# Redesigning a minibinder for Smc, substitution by substitution

The target is the chromosome partition protein Smc from Syntrophorhabdaceae, possibly a single domain of it.

Target sequence: MKNSEELVEIRERAEKTLAKYEKNKEQITKEVKKEVEKELEDLKKERETREAAIKAKQDKIAELNGEIESFKNRIYGYESQVALWRHEIARVSELYNHSIAYYSNPALLEVQLQVISEYVESLVRFSECHKWDGEAARTVERYQKSIDDLLRKLVQRVKANQKEAVSLEESEKTIAAQKDGNLKAAPATS

Starting minibinder: GDEEFRRELGEELGSAFRLVRLLRMKVEFLDEEDAEDFREELEEIEEELEELREEYRDPDVDLDDLGEDIFRVMRRIARVHERLHEALYEQERR

The predicted pose of the binder on its target:
Amino acid sequence: MKNSEELVEIRERAEKTLAKYEKNKEQITKEVKKEVEKELEDLKKERETREAAIKAKQDKIAELNGEIESFKNRIYGYESQVALWRHEIARVSELYNHSIAYYSNPALLEVQLQVISEYVESLVRFSECHKWDGEAARTVERYQKSIDDLLRKLVQRVKANQKEAVSLEESEKTIAAQKDGNLKAAPATS
Amino acid sequence: GDEEFRRELGEELGSAFRLVRLLRMKVEFLDEEDAEDFREELEEIEEELEELREEYRDPDVDLDDLGEDIFRVMRRIARVHERLHEALYEQERR
């Protein structure tokens, strides 16, 4: 009688204890699931934010690359113009050298000098680019100054040759006038 | 601006006319048998310059297109000048 009643009480306490344990286990499992789900949701939002920031930076990089390509095309255009101008300077230099070496007629040389002067003025007039800002414009200006200095030297040498020719002609006229005067002023006295 | 570019094109056109006049003078130093072809080509160039001058007087002209045509004619003048210079050089050696 006592043993049977004690066994029932022990069994009932064991069942109550197990039921409490199972409820606590369910509650803890539910709370852990909620925490994990919240952390996963927060990480997903953070990933989405970082992905949007990466895309914005990728879009900016694409924009900058387009600007760089535009600048490259403009620089190529300038380099082509500089190459053309250098070729024209070489042509003018060759014409000058041939003129000095081979033209003996002063009237022909004077006409040729005026032609070269027109080429120089044309090159200077249309080689300047005052609408361009920045490093590209400064590079073109340095080439233009180099071109102008070379052409100026050619013109100065040509002008010096003109002055020498005129001076020689004046000397010949003076000598001829002195010879004529001496003949007239030299009386025959024997 | 466009006003400055237009002025520069006008000055370049004036230079082209002066160059043609100078080359006509230079042609007169050639022997007659060699001169006629140069006179004909310079006359053609001058006619083209007159057309460009008329285009220049139009305030609505496309300055970029006009500029390209003026520069093309200047290159043609330069080529005629090179041929003329060579012809005079050969004549001096004869």

None of these binders was made or tested, so all structures and effects on binding are predictions.

## R18M/F71Y/L88T

This variant was predicted to bind far worse than the starting design, which remained the baseline. The binder's R18 had formed a salt bridge with target E118, while F71 and L88 rested against target F126 and L108. Methionine cannot form that bridge, and the other substitutions add polar groups at greasy contacts. The variant could not be placed reliably, leaving the cause uncertain.

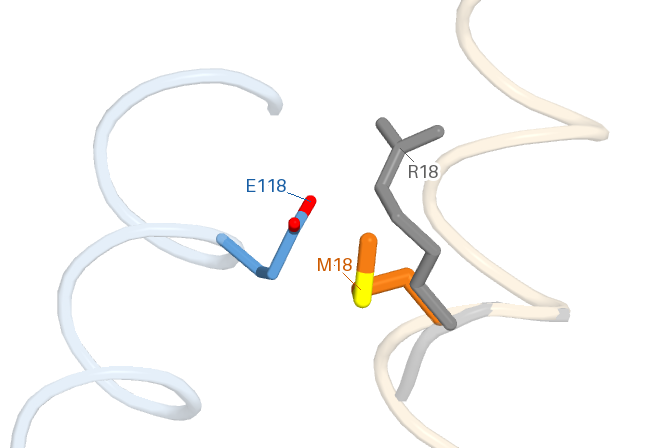
R18M near target E118, overlaid on the earlier pose, with the old side chain gray, the new one orange and the target blue. The close-ups each come from a single predicted structure, whose polar contacts are dashed; the discussion ignores those that don't recur across predictions.

## R18M/F71L

The modelled interaction got much weaker, with no dependable binding geometry. Leucine kept binder position 71 hydrophobic but removed the ring that met target F126. Losing R18's charge was shared with the previous variant, making it a suspect, though not an isolated one.

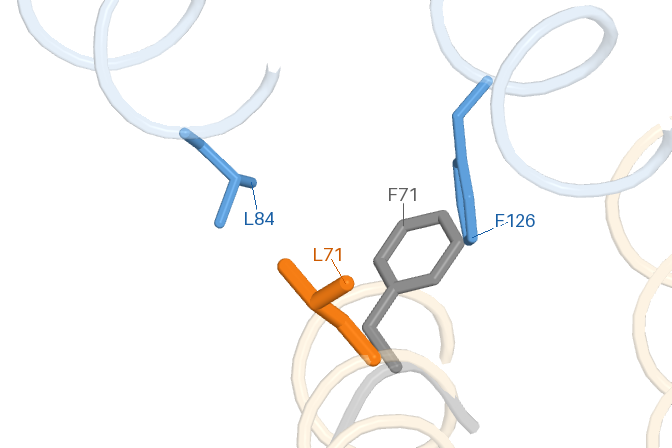
F71L with target L84 and F126.

## E11S/H81Y

The calculation disfavored this pair. Binder E11 had touched target R125, and H81 had sat among target L95, V115 and Y119, hydrogen bonding to Q112 and Y119. Serine may be too short and tyrosine too bulky, but the new placement was too uncertain to tell.

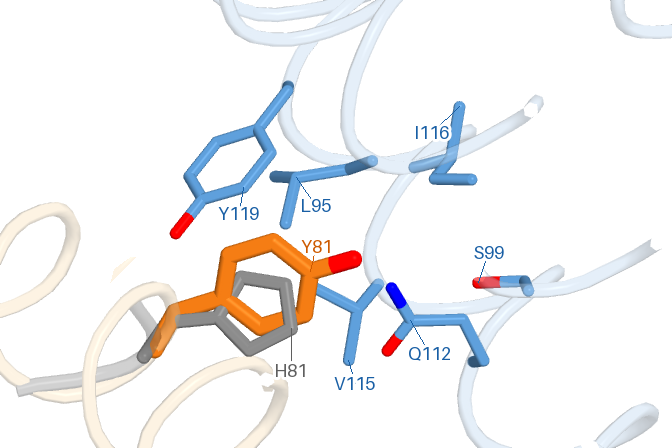
H81Y overlaid on the earlier pose, among target L95, S99, Q112, V115, I116 and Y119.

## G1W/L22Y/H85W

Three aromatic substitutions were predicted to impair binding severely. Binder G1 had no consistent contact, but L22 lay against target V111, Q114 and V115, and H85 hydrogen bonded to target H98 and Y103. Larger rings could crowd both sites, although no trustworthy complex emerged to show it.

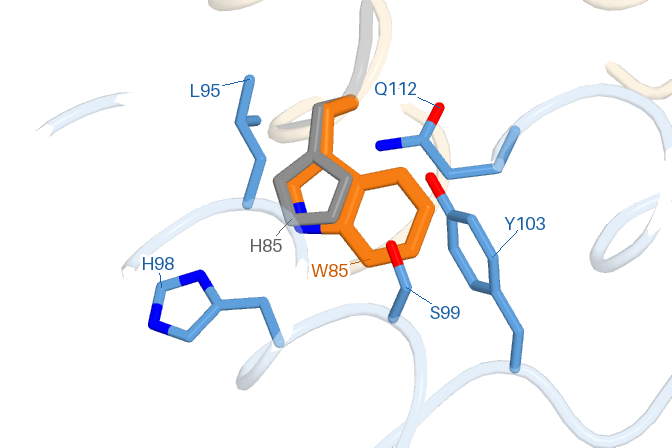
H85W overlaid on the earlier pose, with target L95, H98, S99, Y103 and Q112.

## L22K/F71L

This combination was predicted to weaken binding, and its position on the target was unresolved. Lysine brought a charge to a binder site that had faced target V111 and V115, which offer it no partner. The loss of the binder's F71 ring may also have contributed.

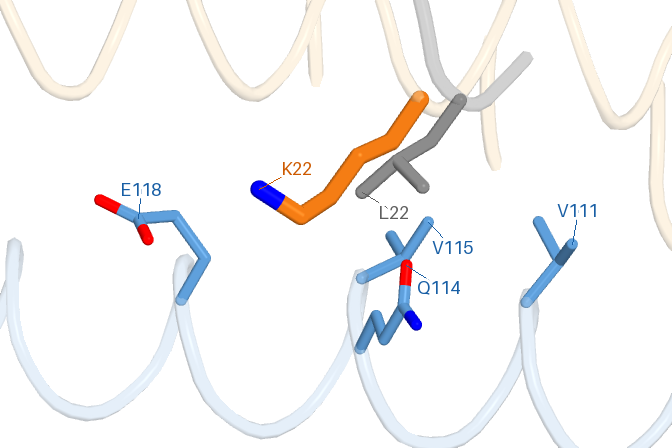
L22K with target V111, Q114, V115 and E118.

## M25L/M74L/E92D

The modelled interaction got much stronger, and this variant became the baseline. In the binder's third helix, the shorter D92 settled against target Y102, which E92 had only grazed. L74 remained marginal, near target Y119 and S122, and in the first helix L25 gave up methionine's contact with target V111.

Elsewhere, binder E12 gained packing against target R125 and a hydrogen bond to the F126 backbone, S15 gained packing against target E118, and H81 lost its contacts with target Y119. The helices may have seated better overall, but these modest changes do not explain the size of the gain or single out a substitution.

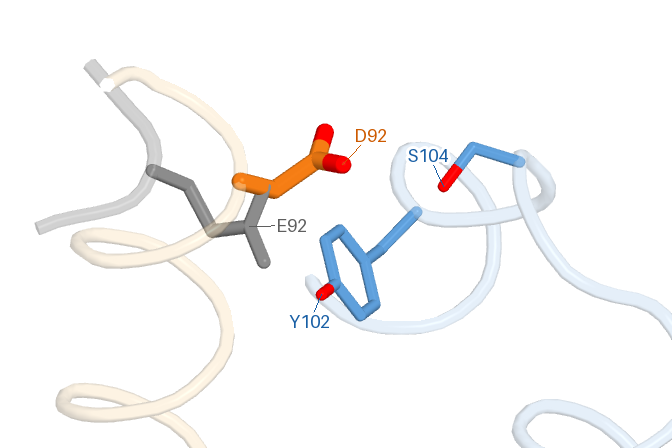
E92D with target Y102 and S104.

## E11Q/F71Y

This variant was predicted to bind worse than the new baseline. Binder Q11 still touched target R125 but, being neutral, lost the salt bridge. F71 had been nestled against target L84, W85 and F126, whereas Y71 held no consistent contact, perhaps because its hydroxyl suited that hydrophobic patch poorly. Nearby, binder R75 and R79 lost their contacts with target E88.

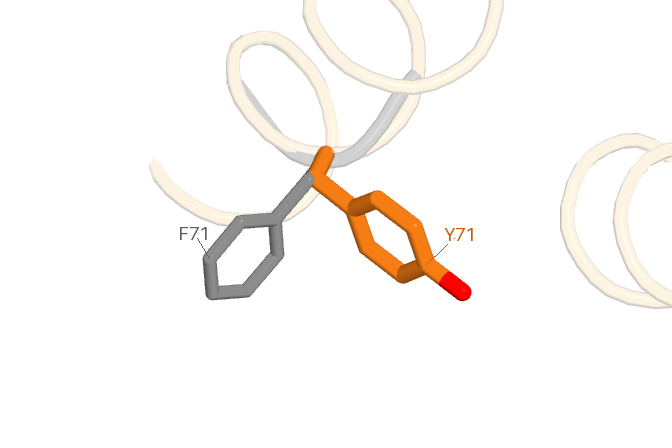
F71Y, with the old binder overlaid on the new pose and no target residue close enough to draw.

## E8A/E12Q/L19I

The calculation strongly disfavored these substitutions and found no reliable arrangement. Binder E8 had touched target R125 and C129, E12 had paired with target R125 and hydrogen bonded to S122, and L19 had lain against target V115, E118 and Y119. Removing two acids near an arginine plausibly hurt, as might isoleucine's different branching.

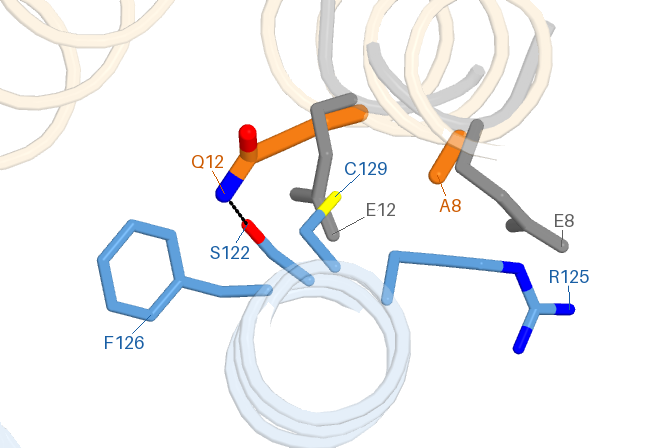
E12Q and E8A with target S122, R125, F126 and C129.

## L9F/R18E

Here the modelled interaction got far weaker. Binder L9 had only brushed target C129, and F9 made no lasting contact. E18 still touched target E118, but a salt bridge had become a meeting of two acids. That is the likelier cause, and it fits the poor predictions for both R18M variants.

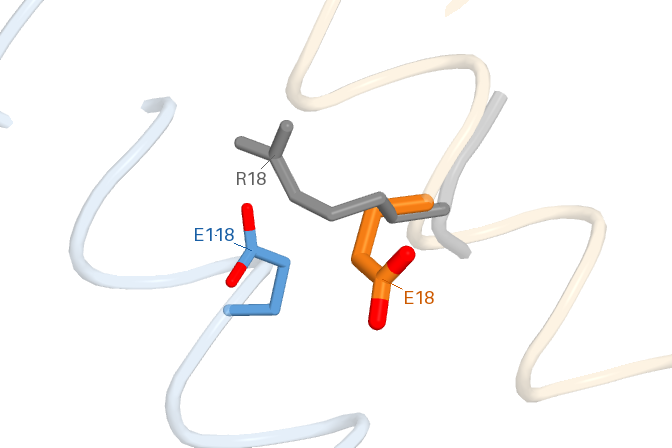
R18E with target E118.

## K26R/H81S

This pair was predicted to weaken binding sharply. Binder K26 and H81 had both hydrogen bonded to target Q112, with K26 also lying along target L108 and V111, and H81 against L95 and V115. Arginine's broader tip or serine's short reach might disturb this cluster, but the model was too uncertain to say.

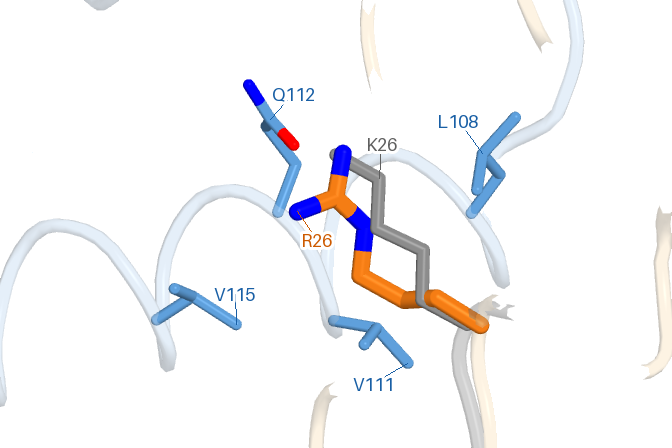
K26R overlaid on the earlier pose, with target L108, V111, Q112 and V115.

## E12F/R79Y

With these two aromatics, the binder was predicted to bind much worse and had no well-defined placement. Each replaced a salt-bridging residue: binder E12 had paired with target R125, and binder R79 with target E88. Neither ring supplies the missing charge, and phenylalanine also cannot hydrogen bond to target S122.

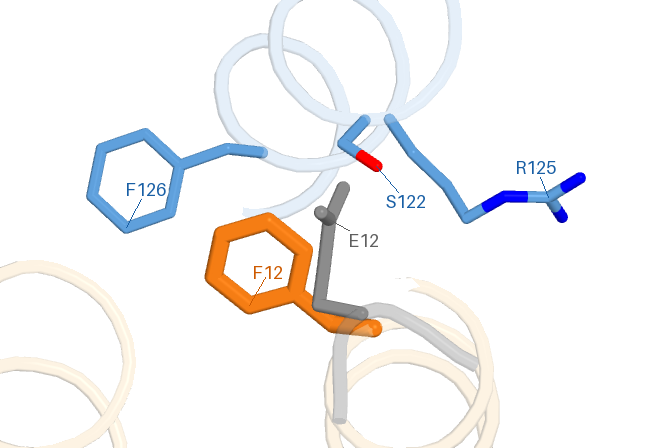
E12F with target S122, R125 and F126.

## E8Y/H81N

These substitutions were predicted to improve binding and were carried into the baseline. Binder Y8 kept glutamate's contacts with target R125 and C129 and added F126 and H130, so its broad ring probably covered this surface better.

Binder N81 retained contact with target V115 but lost L95 and the hydrogen bond to Q112, suggesting that the bond was dispensable here. Binder R75 also gained contact with target L84, while E12 lost its bond to the target backbone. Y8 is the more obvious explanation, but it was never tried alone.

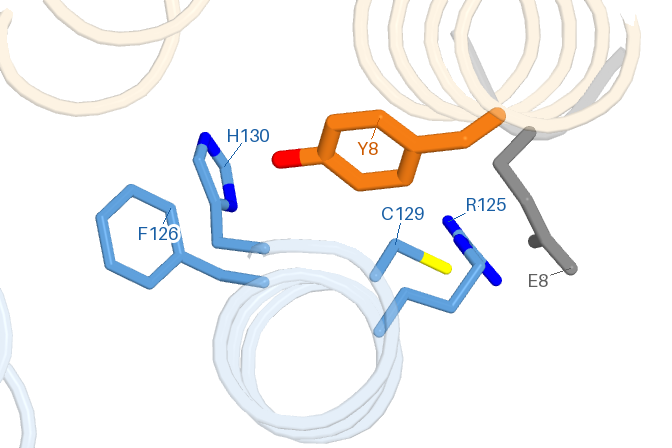
E8Y with target R125, F126, C129 and H130.

## E68S/L74R

The calculation disfavored this variant by a wide margin. Binder S68 lost a faint contact with target Q81. R74 gained a hydrogen bond to target S122, but also engaged the binder's own D2 and F5. The binder shifted, and its Y8, E12 and S15 lost packing against target H130, S122 and E118, respectively. Accommodating a long, charged side chain may have cost more than the new bond returned.

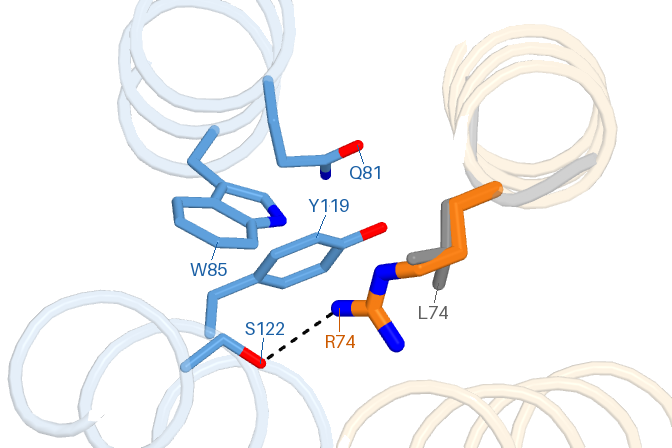
L74R with target Q81, W85, Y119 and S122, with the old binder overlaid on the new pose.

## E11H/K26Y/R79L

This trio was predicted to impair binding. Binder H11 still touched target R125, and Y26 spread over target L108, V111 and Q112 but lost lysine's hydrogen bond to Q112. L79 gave up the salt bridge with target E88 and met target R142 instead. The binder moved, picking up target K131, E135 and A136, which apparently did not make up for the losses.

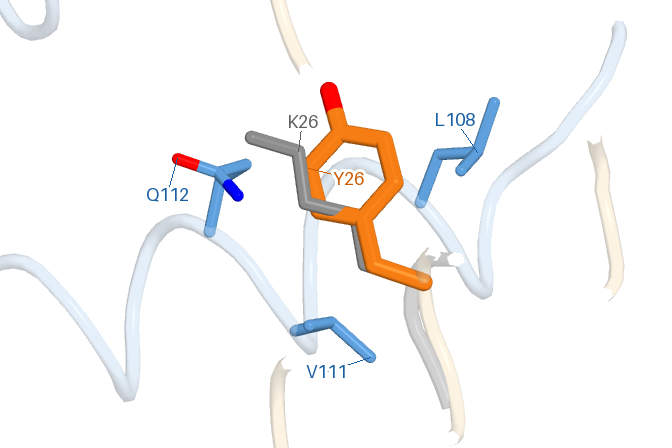
K26Y with target L108, V111 and Q112, with the old binder overlaid on the new pose.

## R79M/L88G

The modelled interaction weakened greatly, and neither new residue kept a stable contact. Binder M79 lost the salt bridge to target E88. G88 lost leucine's packing against target L108 and its backbone hydrogen bond to target Y102, possibly because glycine loosened the helix. Binder F71 and R75 also slipped off target L84 and E88, respectively.

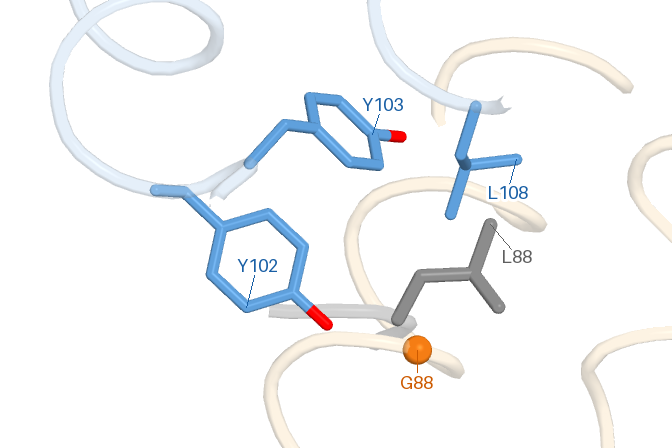
L88G with target Y102, Y103 and L108.

## The resulting design

The best design combined E8Y/M25L/M74L/H81N/E92D. It was predicted to bind far better than the start, with a confidently modelled interface.

Final sequence: GDEEFRRYLGEELGSAFRLVRLLRLKVEFLDEEDAEDFREELEEIEEELEELREEYRDPDVDLDDLGEDIFRVLRRIARVNERLHEALYEQDRR

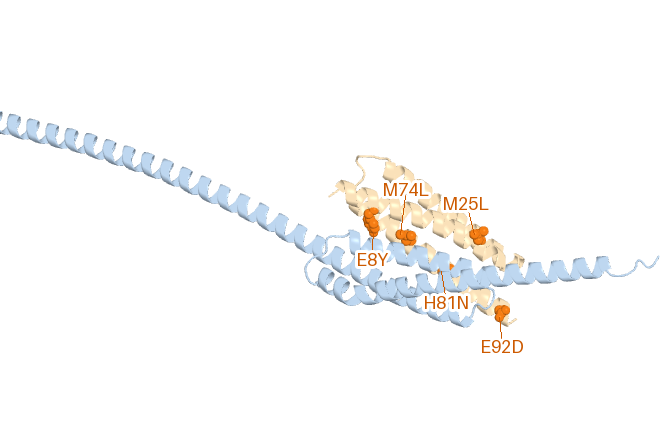
The final complex, with the target pale blue, the binder pale orange and the substituted side chains as orange spheres.

## What this target wants

The predictions favor two binder helices that combine hydrophobic packing with matched charges. On the first helix, they favor an acid at 12 for target R125 and S122, arginine at 18 for target E118, and lysine at 26 for target Q112. Tyrosine suits position 8, against target F126 and H130, while leucines at 19 and 22 cover target V115.

On the third helix, the favored design has phenylalanine at 71 for target L84, W85 and F126, and R79 and E82 opposite target E88 and R91. Binder H85 hydrogen bonds to target H98 and Y103, L88 meets target L108, and D92 rests on target Y102. Position 81 accommodates asparagine.

The calculations argue against removing the charges at binder positions 12, 18 and 79, replacing F71 or L88, or putting a positive charge at 22 or 74. New contacts were no guarantee of a better prediction when the binder shifted and gave up old ones. Because every variant carried several substitutions, these preferences for individual positions remain inferences.